# Fitting a minibinder to a BolA protein, change by change

A tyrosine stands out from a helix on this target, offering its broad ring in a site bordered by arginines and lysines. The protein is a BolA family transcriptional regulator from unclassified Candidatus Gracilibacteria, and its partner is a helical minibinder of 94 residues. Every structure and every effect on binding described here is a computational prediction, not a measurement.

Target sequence: MNNLYIEVEKRLRNVFGENVNIDFHDEKGDGKHFYLYIVSDIFEGKSRVERSKVVYSLLDDLLKTDYIHALRLKLKTNSEIIN

Starting binder: MSPDEILDKILENLGIPIDRREKEEIKRRVKSGEFSDEELEEIFEVIFDMVKEMRKHGVKVSPEALRFLKDLAREGGSERLRRFVRRVLREAAQ

Co-folded model of the target and the binder:
């Protein structure tokens, strides 16, 4: 993938909004193990599994073609992080 | 560490290696009887559902997370919990 970050950011902002709080980075520096942290009120009323389903569905082709080999998710609402 | 915090830590680390210190702390809290069988089963039911969702998208449980679950299936908590963790492992292996 020529620029995985641009494509992932584009997809996420299309769903979660231009101003969403997102941290997507290569956690090990190996181009394979990624961390994705999203803070969005779209997750309100959704279980942990339901939140992950939204993200996995958005990135399904990237996961299945191994452009993203491993992905650690942290998916929170604004109320969950105010402490 | 609350049940929700344990769940969050496990879920965050299903896809990549977790810190060895965090892994040992979670194992210790599960073994200590700090949480009821019902609380732990609720945690592991969510983990089971997550593993099913991961499989739908070709996302594999990390080798490190598999080893952690195998340790719990062998020596963690009550036999009731260990049977449920083995169910999670079978789903993760498919």

That tyrosine is the target's Y56. The binder's third helix lies along the helix that carries it, also meeting target V49, S52, K53, S57 and D60. The binder's first helix pairs acidic side chains with target R48, R72 and K76, and the loop after it rests on the target's strands.

Each mutant is made from the running best and compared with it.

## 1. What does M50Q do beside the target's helix?

Binder M50, in the third helix, rests against target V49 and S52. Changing it to glutamine is computed to be about neutral, so the starting design stays.

Q50 forms hydrogen bonds with target S52 and Y56, while binder I16 loses touch with target H33. The new polar contacts may roughly repay the lost packing.

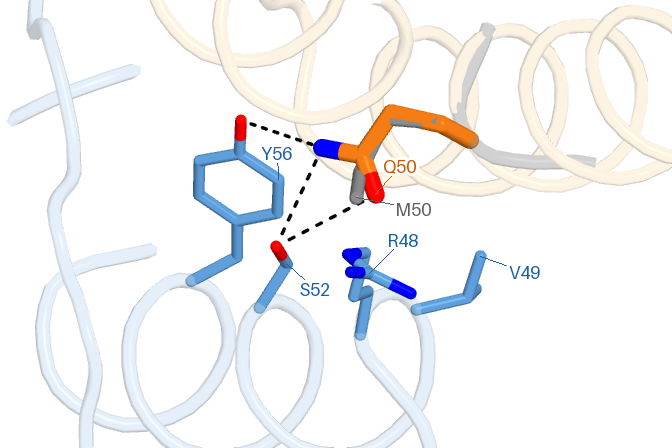
M50Q beside target R48, V49, S52 and Y56, with the old side chain in gray, the new one in orange and target residues in blue. Here and below, any dashes link polar atoms that lie close in one sampled model; a bond that most other predictions lack is treated as absent in the text.

## 2. How does I16S sit against the strands?

Binder I16, in the loop after the first helix, lies against target H33, A70 and R72. Serine here is expected to help, and this mutant becomes the running best.

S16 only grazes target R72, though it can hydrogen-bond to target E27. Since the design improves while giving up packing, isoleucine was probably too bulky for this spot.

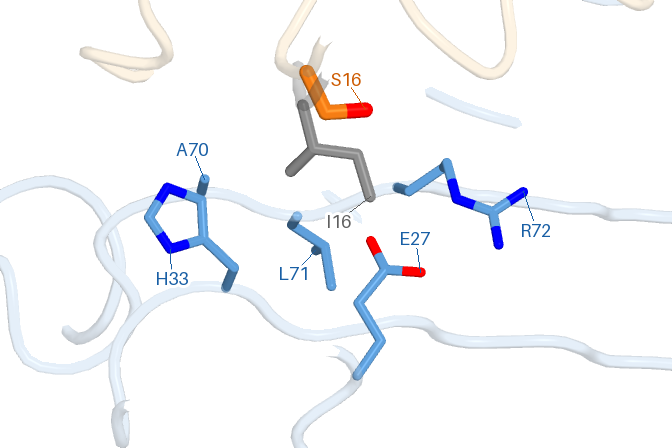
I16S with target E27, H33, A70, L71 and R72.

## 3. What comes of I6L, F48Y and R87K?

These binder positions lie in the first, third and fifth helices, and none holds a steady contact with the target. Together the changes are computed to be favorable, and all are carried forward.

The new side chains also stay clear of the target, although binder E53 replaces D49 against target V49. The contacts do not explain the gain, and no single change can claim it.

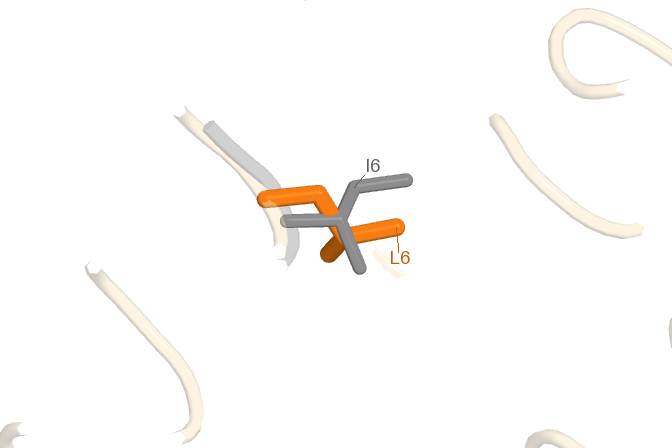
I6L, with no target residue near enough to be drawn.

## 4. What happens when S16A removes a hydroxyl?

Binder S16 hydrogen-bonds to target E27 in the running best. Alanine is expected to make little difference, and serine stays.

A16 leans on target R72 instead. The hydrogen bond appears replaceable, which suggests that small size is what serine chiefly offers.

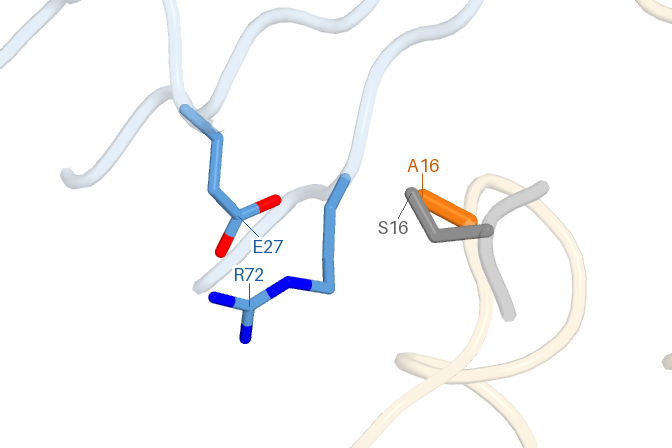
S16A with target E27 and R72.

## 5. How do I43M, V46T and K70R play out?

In the binder's third helix, V46 brushes target V49, while I43 has no lasting target contact. Neither does K70 in the fourth helix. The combination is computed to be roughly neutral and is set aside.

T46 brushes V49 as valine did, and M43 and R70 remain off the interface. Binder E53 leaves target V49, and binder K56 approaches the similarly charged target K53. These look like mild substitutions at tolerant positions, though opposing effects could be cancelling.

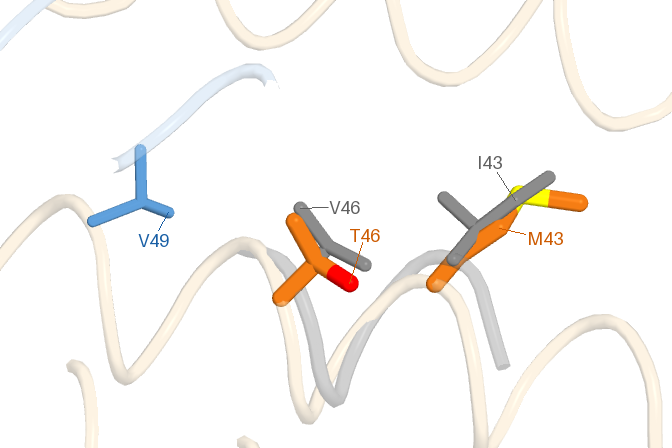
V46T and I43M with target V49.

## 6. What follows from K27R, I47A and M50L?

Binder M50 now contacts target R48, V49 and S52. Binder K27, in the second helix, and I47, in the third, have no regular partner on the target. The three changes are expected to help, giving a new running best.

L50 only skims target V49, S52 and Y56, but binder G15 gains a backbone-to-backbone hydrogen bond with target L71, and binder E12 and S16 settle against target R72. In exchange, the salt bridge from binder D4 to target R48 goes, as do the contacts of binder E12 with target K74 and binder E53 with target V49. The binder may be seating itself better against the strand, though which change causes this is unknown.

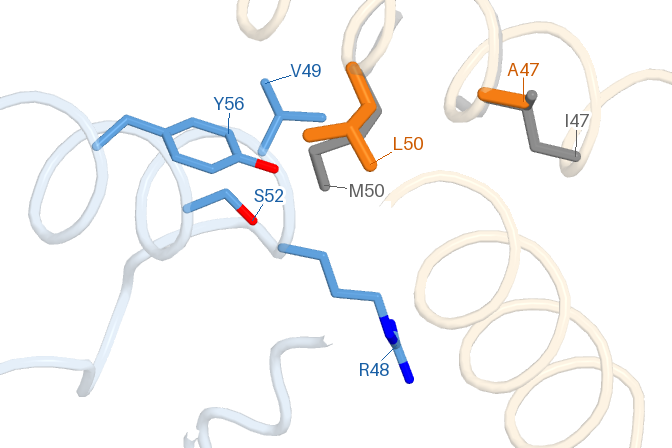
M50L and I47A with target R48, V49, S52 and Y56.

## 7. What does G15P do at the end of the first helix?

Binder G15 makes that backbone hydrogen bond to target L71. Proline is computed to be unfavorable here, so glycine remains.

P15 presses on target L71 and R72 without the bond, and binder S16 comes away from R72. New contacts from binder V59 to target Y56 and binder K60 to target H69 do not compensate. Proline has no backbone NH and a restricted geometry, either of which could spoil pairing with a strand.

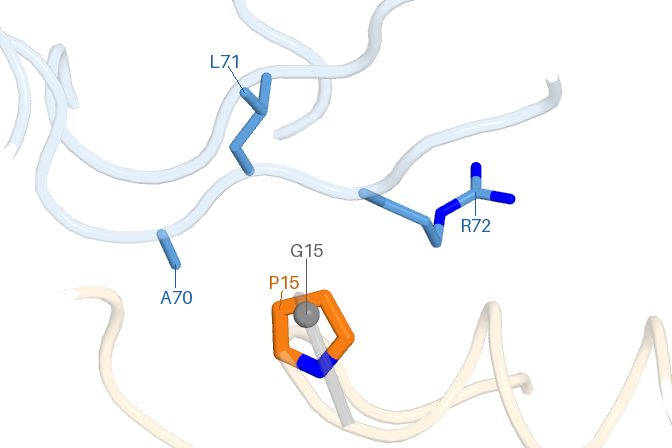
G15P with target A70, L71 and R72.

## 8. How does the binder respond to D8T, E12V and M54A?

In the binder's first helix, D8 forms salt bridges with target R48 and K76, and E12 pairs with target R72. Binder M54, in the third helix, lies on target Y56. This mutant is expected to hurt badly and is dropped.

No reliable binding arrangement is predicted. Removing acids that face a basic surface is a plausible cause, but so is shortening the side chain against the tyrosine, and this mutant cannot separate the two.

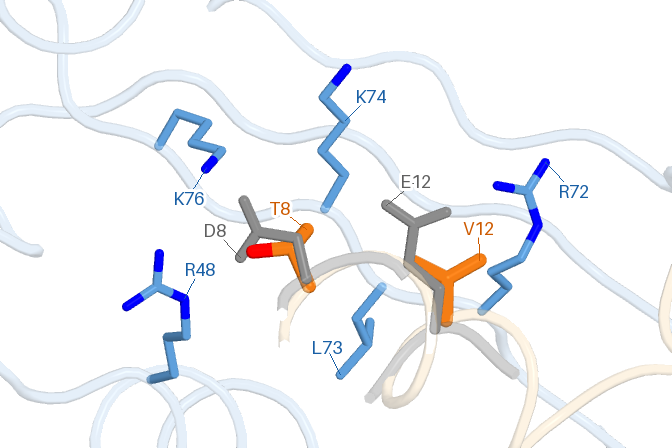
E12V and D8T laid onto the earlier design's pose, with target R48, R72, L73, K74 and K76.

## 9. What about a branched side chain, G15I?

Binder G15 meets target L71 through its backbone alone. Isoleucine is computed to be strongly unfavorable and is not kept.

I15 contacts target R72, but the backbone bond disappears and binder S16 again leaves R72, while binder H57 gains packing against target D60. Isoleucine does have a backbone NH, so the likelier problem it shares with proline is that this position needs glycine's small size or flexibility.

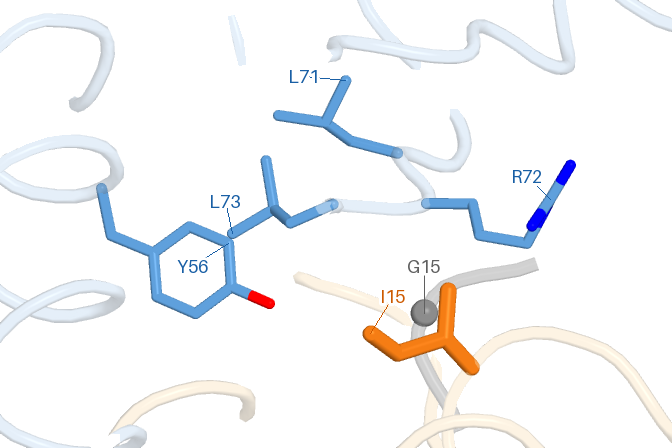
G15I with target Y56, L71, R72 and L73.

## 10. What is the effect of swapping acid for amide, D49N?

Binder D49, in the third helix, sits against target V49 in the running best. Asparagine is expected to hurt, so aspartate stays.

N49 makes only glancing contact with V49. No salt bridge is lost, but the negative charge may be useful at longer range near so many basic target residues.

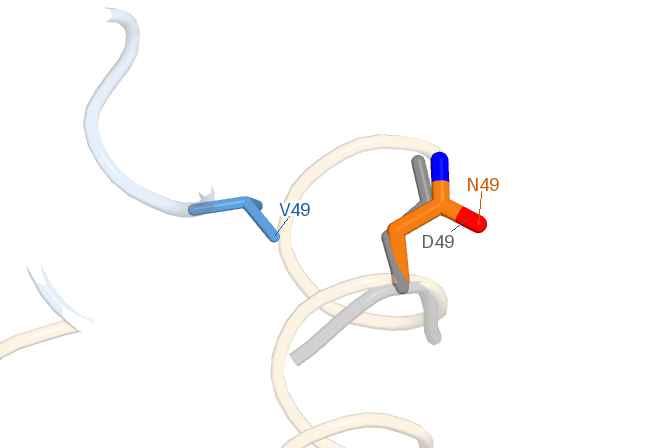
D49N with target V49.

## 11. What does the extra methyl group of S16T do?

Binder S16 now nestles against target A70 and R72. The change to threonine is computed to be highly unfavorable, and the running best stands.

T16 touches target H33 and R72 and makes a backbone hydrogen bond to R72, but the bond between binder G15 and target L71 is lost. Threonine branches close to the backbone, like the original isoleucine, and may push the loop out of position.

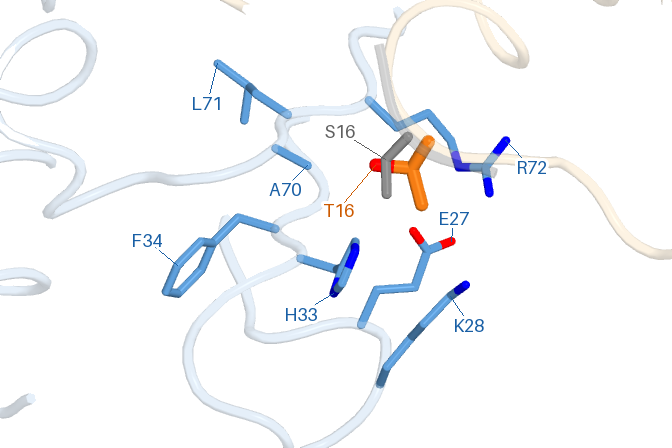
S16T among target residues including H33, A70, L71 and R72.

## 12. How do S16F, I43L and L50F fare together?

Binder S16 rests on target A70 and R72, binder L50 skims target V49, S52 and Y56, and binder I43 is off the interface. These changes are expected to hurt greatly, and none is retained.

F16 spreads over target E27, K28, H33, A70 and R72, and F50 meets target R48, V49 and S52. Binder D4 and V59 also pick up target R48 and Y56, respectively. Yet binder G15 loses its bond to target L71. Crowding at position 16 would fit the threonine result, although the other changes may contribute.

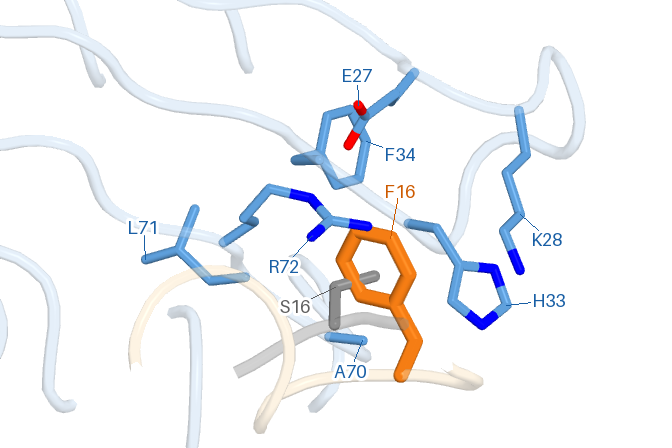
S16F among target residues including E27, K28, H33, A70 and R72.

## 13. Where do E12R, E53K and V59I lead?

Binder E12 forms a salt bridge with target R72, and binder E53 lies along target K53 and Y56. Binder V59, in the loop after the third helix, touches target L63. Computed to be very unfavorable, this mutant is discarded.

The binder can no longer be placed on the target with confidence. Both charge reversals put a positive side chain opposite a positive target residue, so repulsion is a likely cause, though a role for V59I cannot be excluded.

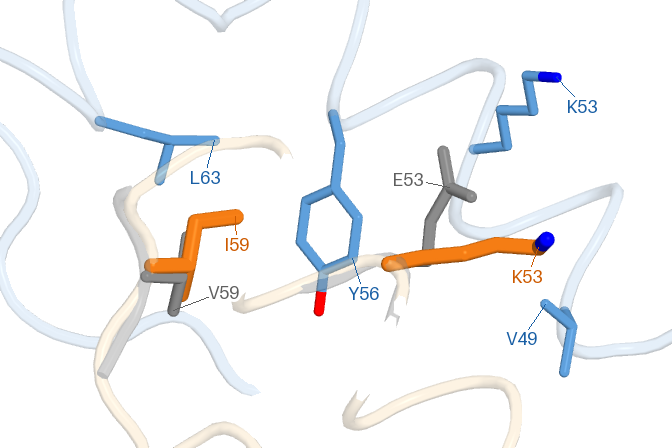
E53K and V59I laid onto the earlier design's pose, with target V49, K53, Y56 and L63.

## 14. What happens with a hydroxyl on a ring, S16Y?

Binder S16, against target A70 and R72, this time becomes tyrosine with no accompanying change. That is expected to hurt severely, so serine keeps its place.

Y16 hydrogen-bonds to target E27 and lies across E27, K28, H33 and R72. Again, broader contact does not bring better predicted binding. Every variant at position 16 is consistent with a preference for very small side chains.

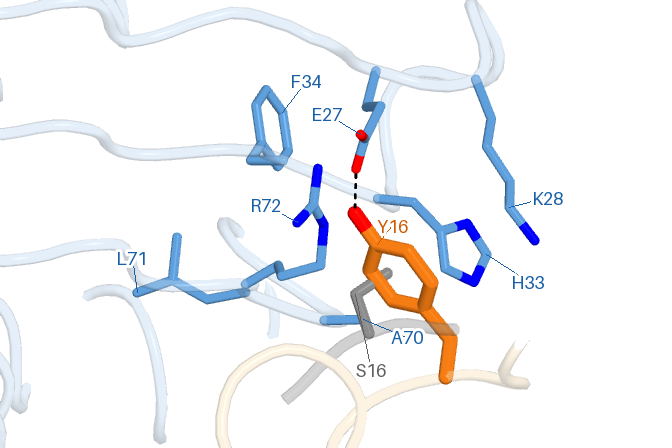
S16Y among target residues including E27, K28, H33 and R72.

## 15. What does F84I do in the fifth helix?

Binder F84 makes no sustained contact with the target. Isoleucine is computed to be favorable, and the mutant takes over as the running best.

I84 does not engage the target either, so the contacts offer no explanation. An effect on how the binder's own helices fit together is possible.

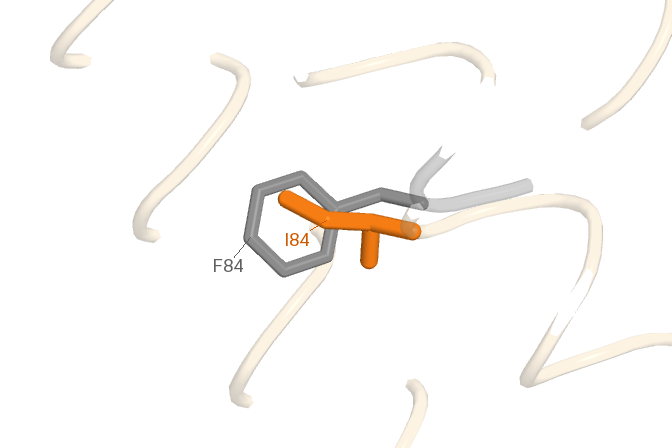
F84I, with no target residue close enough to appear.

## 16. How does L50R suit the target's helix?

Binder L50 lightly touches target V49, S52 and Y56. Arginine is expected to hurt a great deal, and leucine is retained.

The prediction gives no dependable pose. Glutamine was tolerated here in the starting design, so polarity alone is an unlikely cause. More probably, a long cationic side chain fits poorly near target R48.

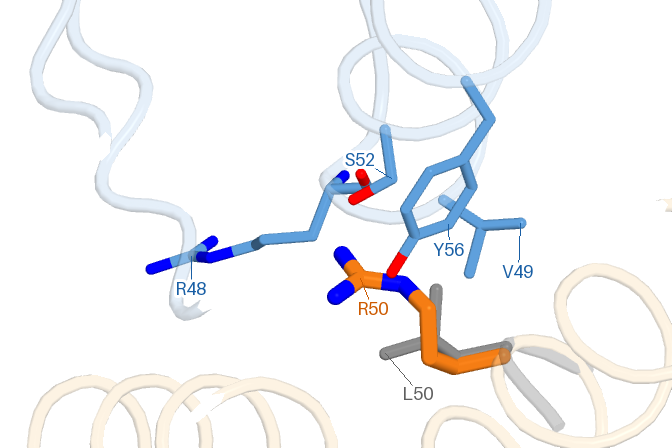
L50R laid onto the earlier design's pose, with target R48, V49, S52 and Y56.

## 17. What does V59D bring to its loop?

Binder V59 makes a hydrophobic contact with target L63. Aspartate is computed to be sharply unfavorable and is not adopted.

D59 hydrogen-bonds to target Y56 and the backbone of target L71, and touches both along with L63. Binder E12 shifts from target R72 to K74, losing its salt bridge, and binder G15 loses its bond to L71. Binder S16 gains a hydrogen bond to target E27, and binder E53 gains contact with Y56. The aspartate may compete for the strand while paying to bury a charge among leucines.

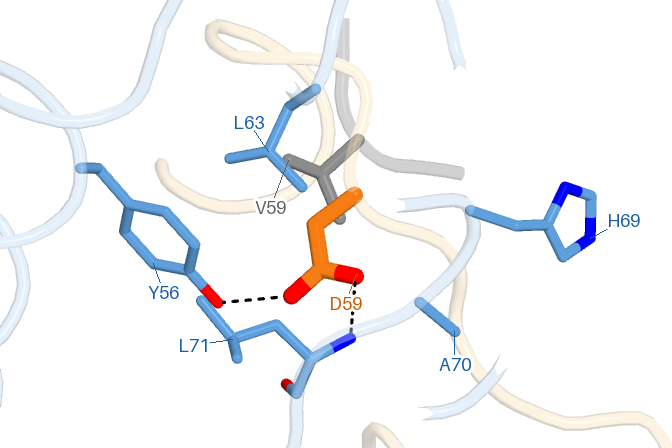
V59D with target Y56, L63, H69, A70 and L71.

## The resulting design

The overall best is mutant 15, predicted to be far more favorable than the start. It carries I6L, I16S, K27R, I47A, F48Y, M50L, F84I and R87K.

Final binder: MSPDELLDKILENLGSPIDRREKEEIRRRVKSGEFSDEELEEIFEVAYDLVKEMRKHGVKVSPEALRFLKDLAREGGSERLRRIVRKVLREAAQ

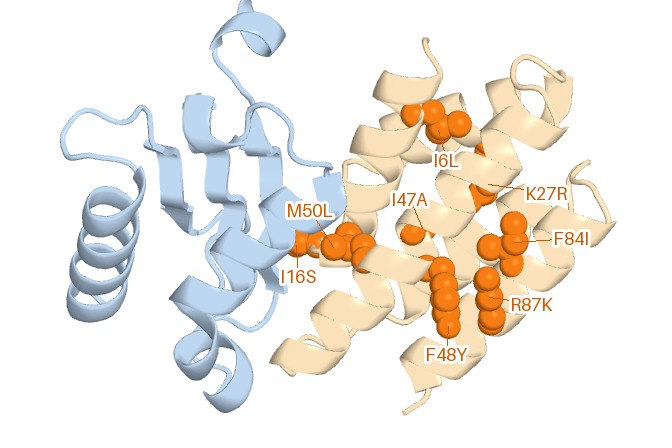
The final complex, with the target in pale blue, the binder in pale orange and side chains that differ from the start as orange spheres.

## What this target wants

At the target's strands, the predictions favor a close backbone approach: glycine at binder position 15 to bond with target L71, and serine or perhaps alanine at 16 beside target R72. Larger side chains there fare worse even when they add contacts.

They also favor acids facing the basic surface. Binder D8 pairs with target R48 and K76, and binder E12 with target R72, while binder D49 and E53 face the target's helix. Of these, only D49 was changed alone.

The favored design keeps hydrophobic side chains at binder L7 and L11 against target R48, at M54 against target Y56 and at V59 against target L63. Binder H57 adds packing on Y56 and a hydrogen bond to target D60, and binder K56 makes a backbone hydrogen bond to target K64. A medium-sized, uncharged residue appears to suit binder position 50.

The predictions argue against bulk at binder positions 15 and 16, arginine at 50, aspartate at 59, and removing or reversing the interface acids. They also reward some changes away from the interface, so the rest of the binder deserves attention too.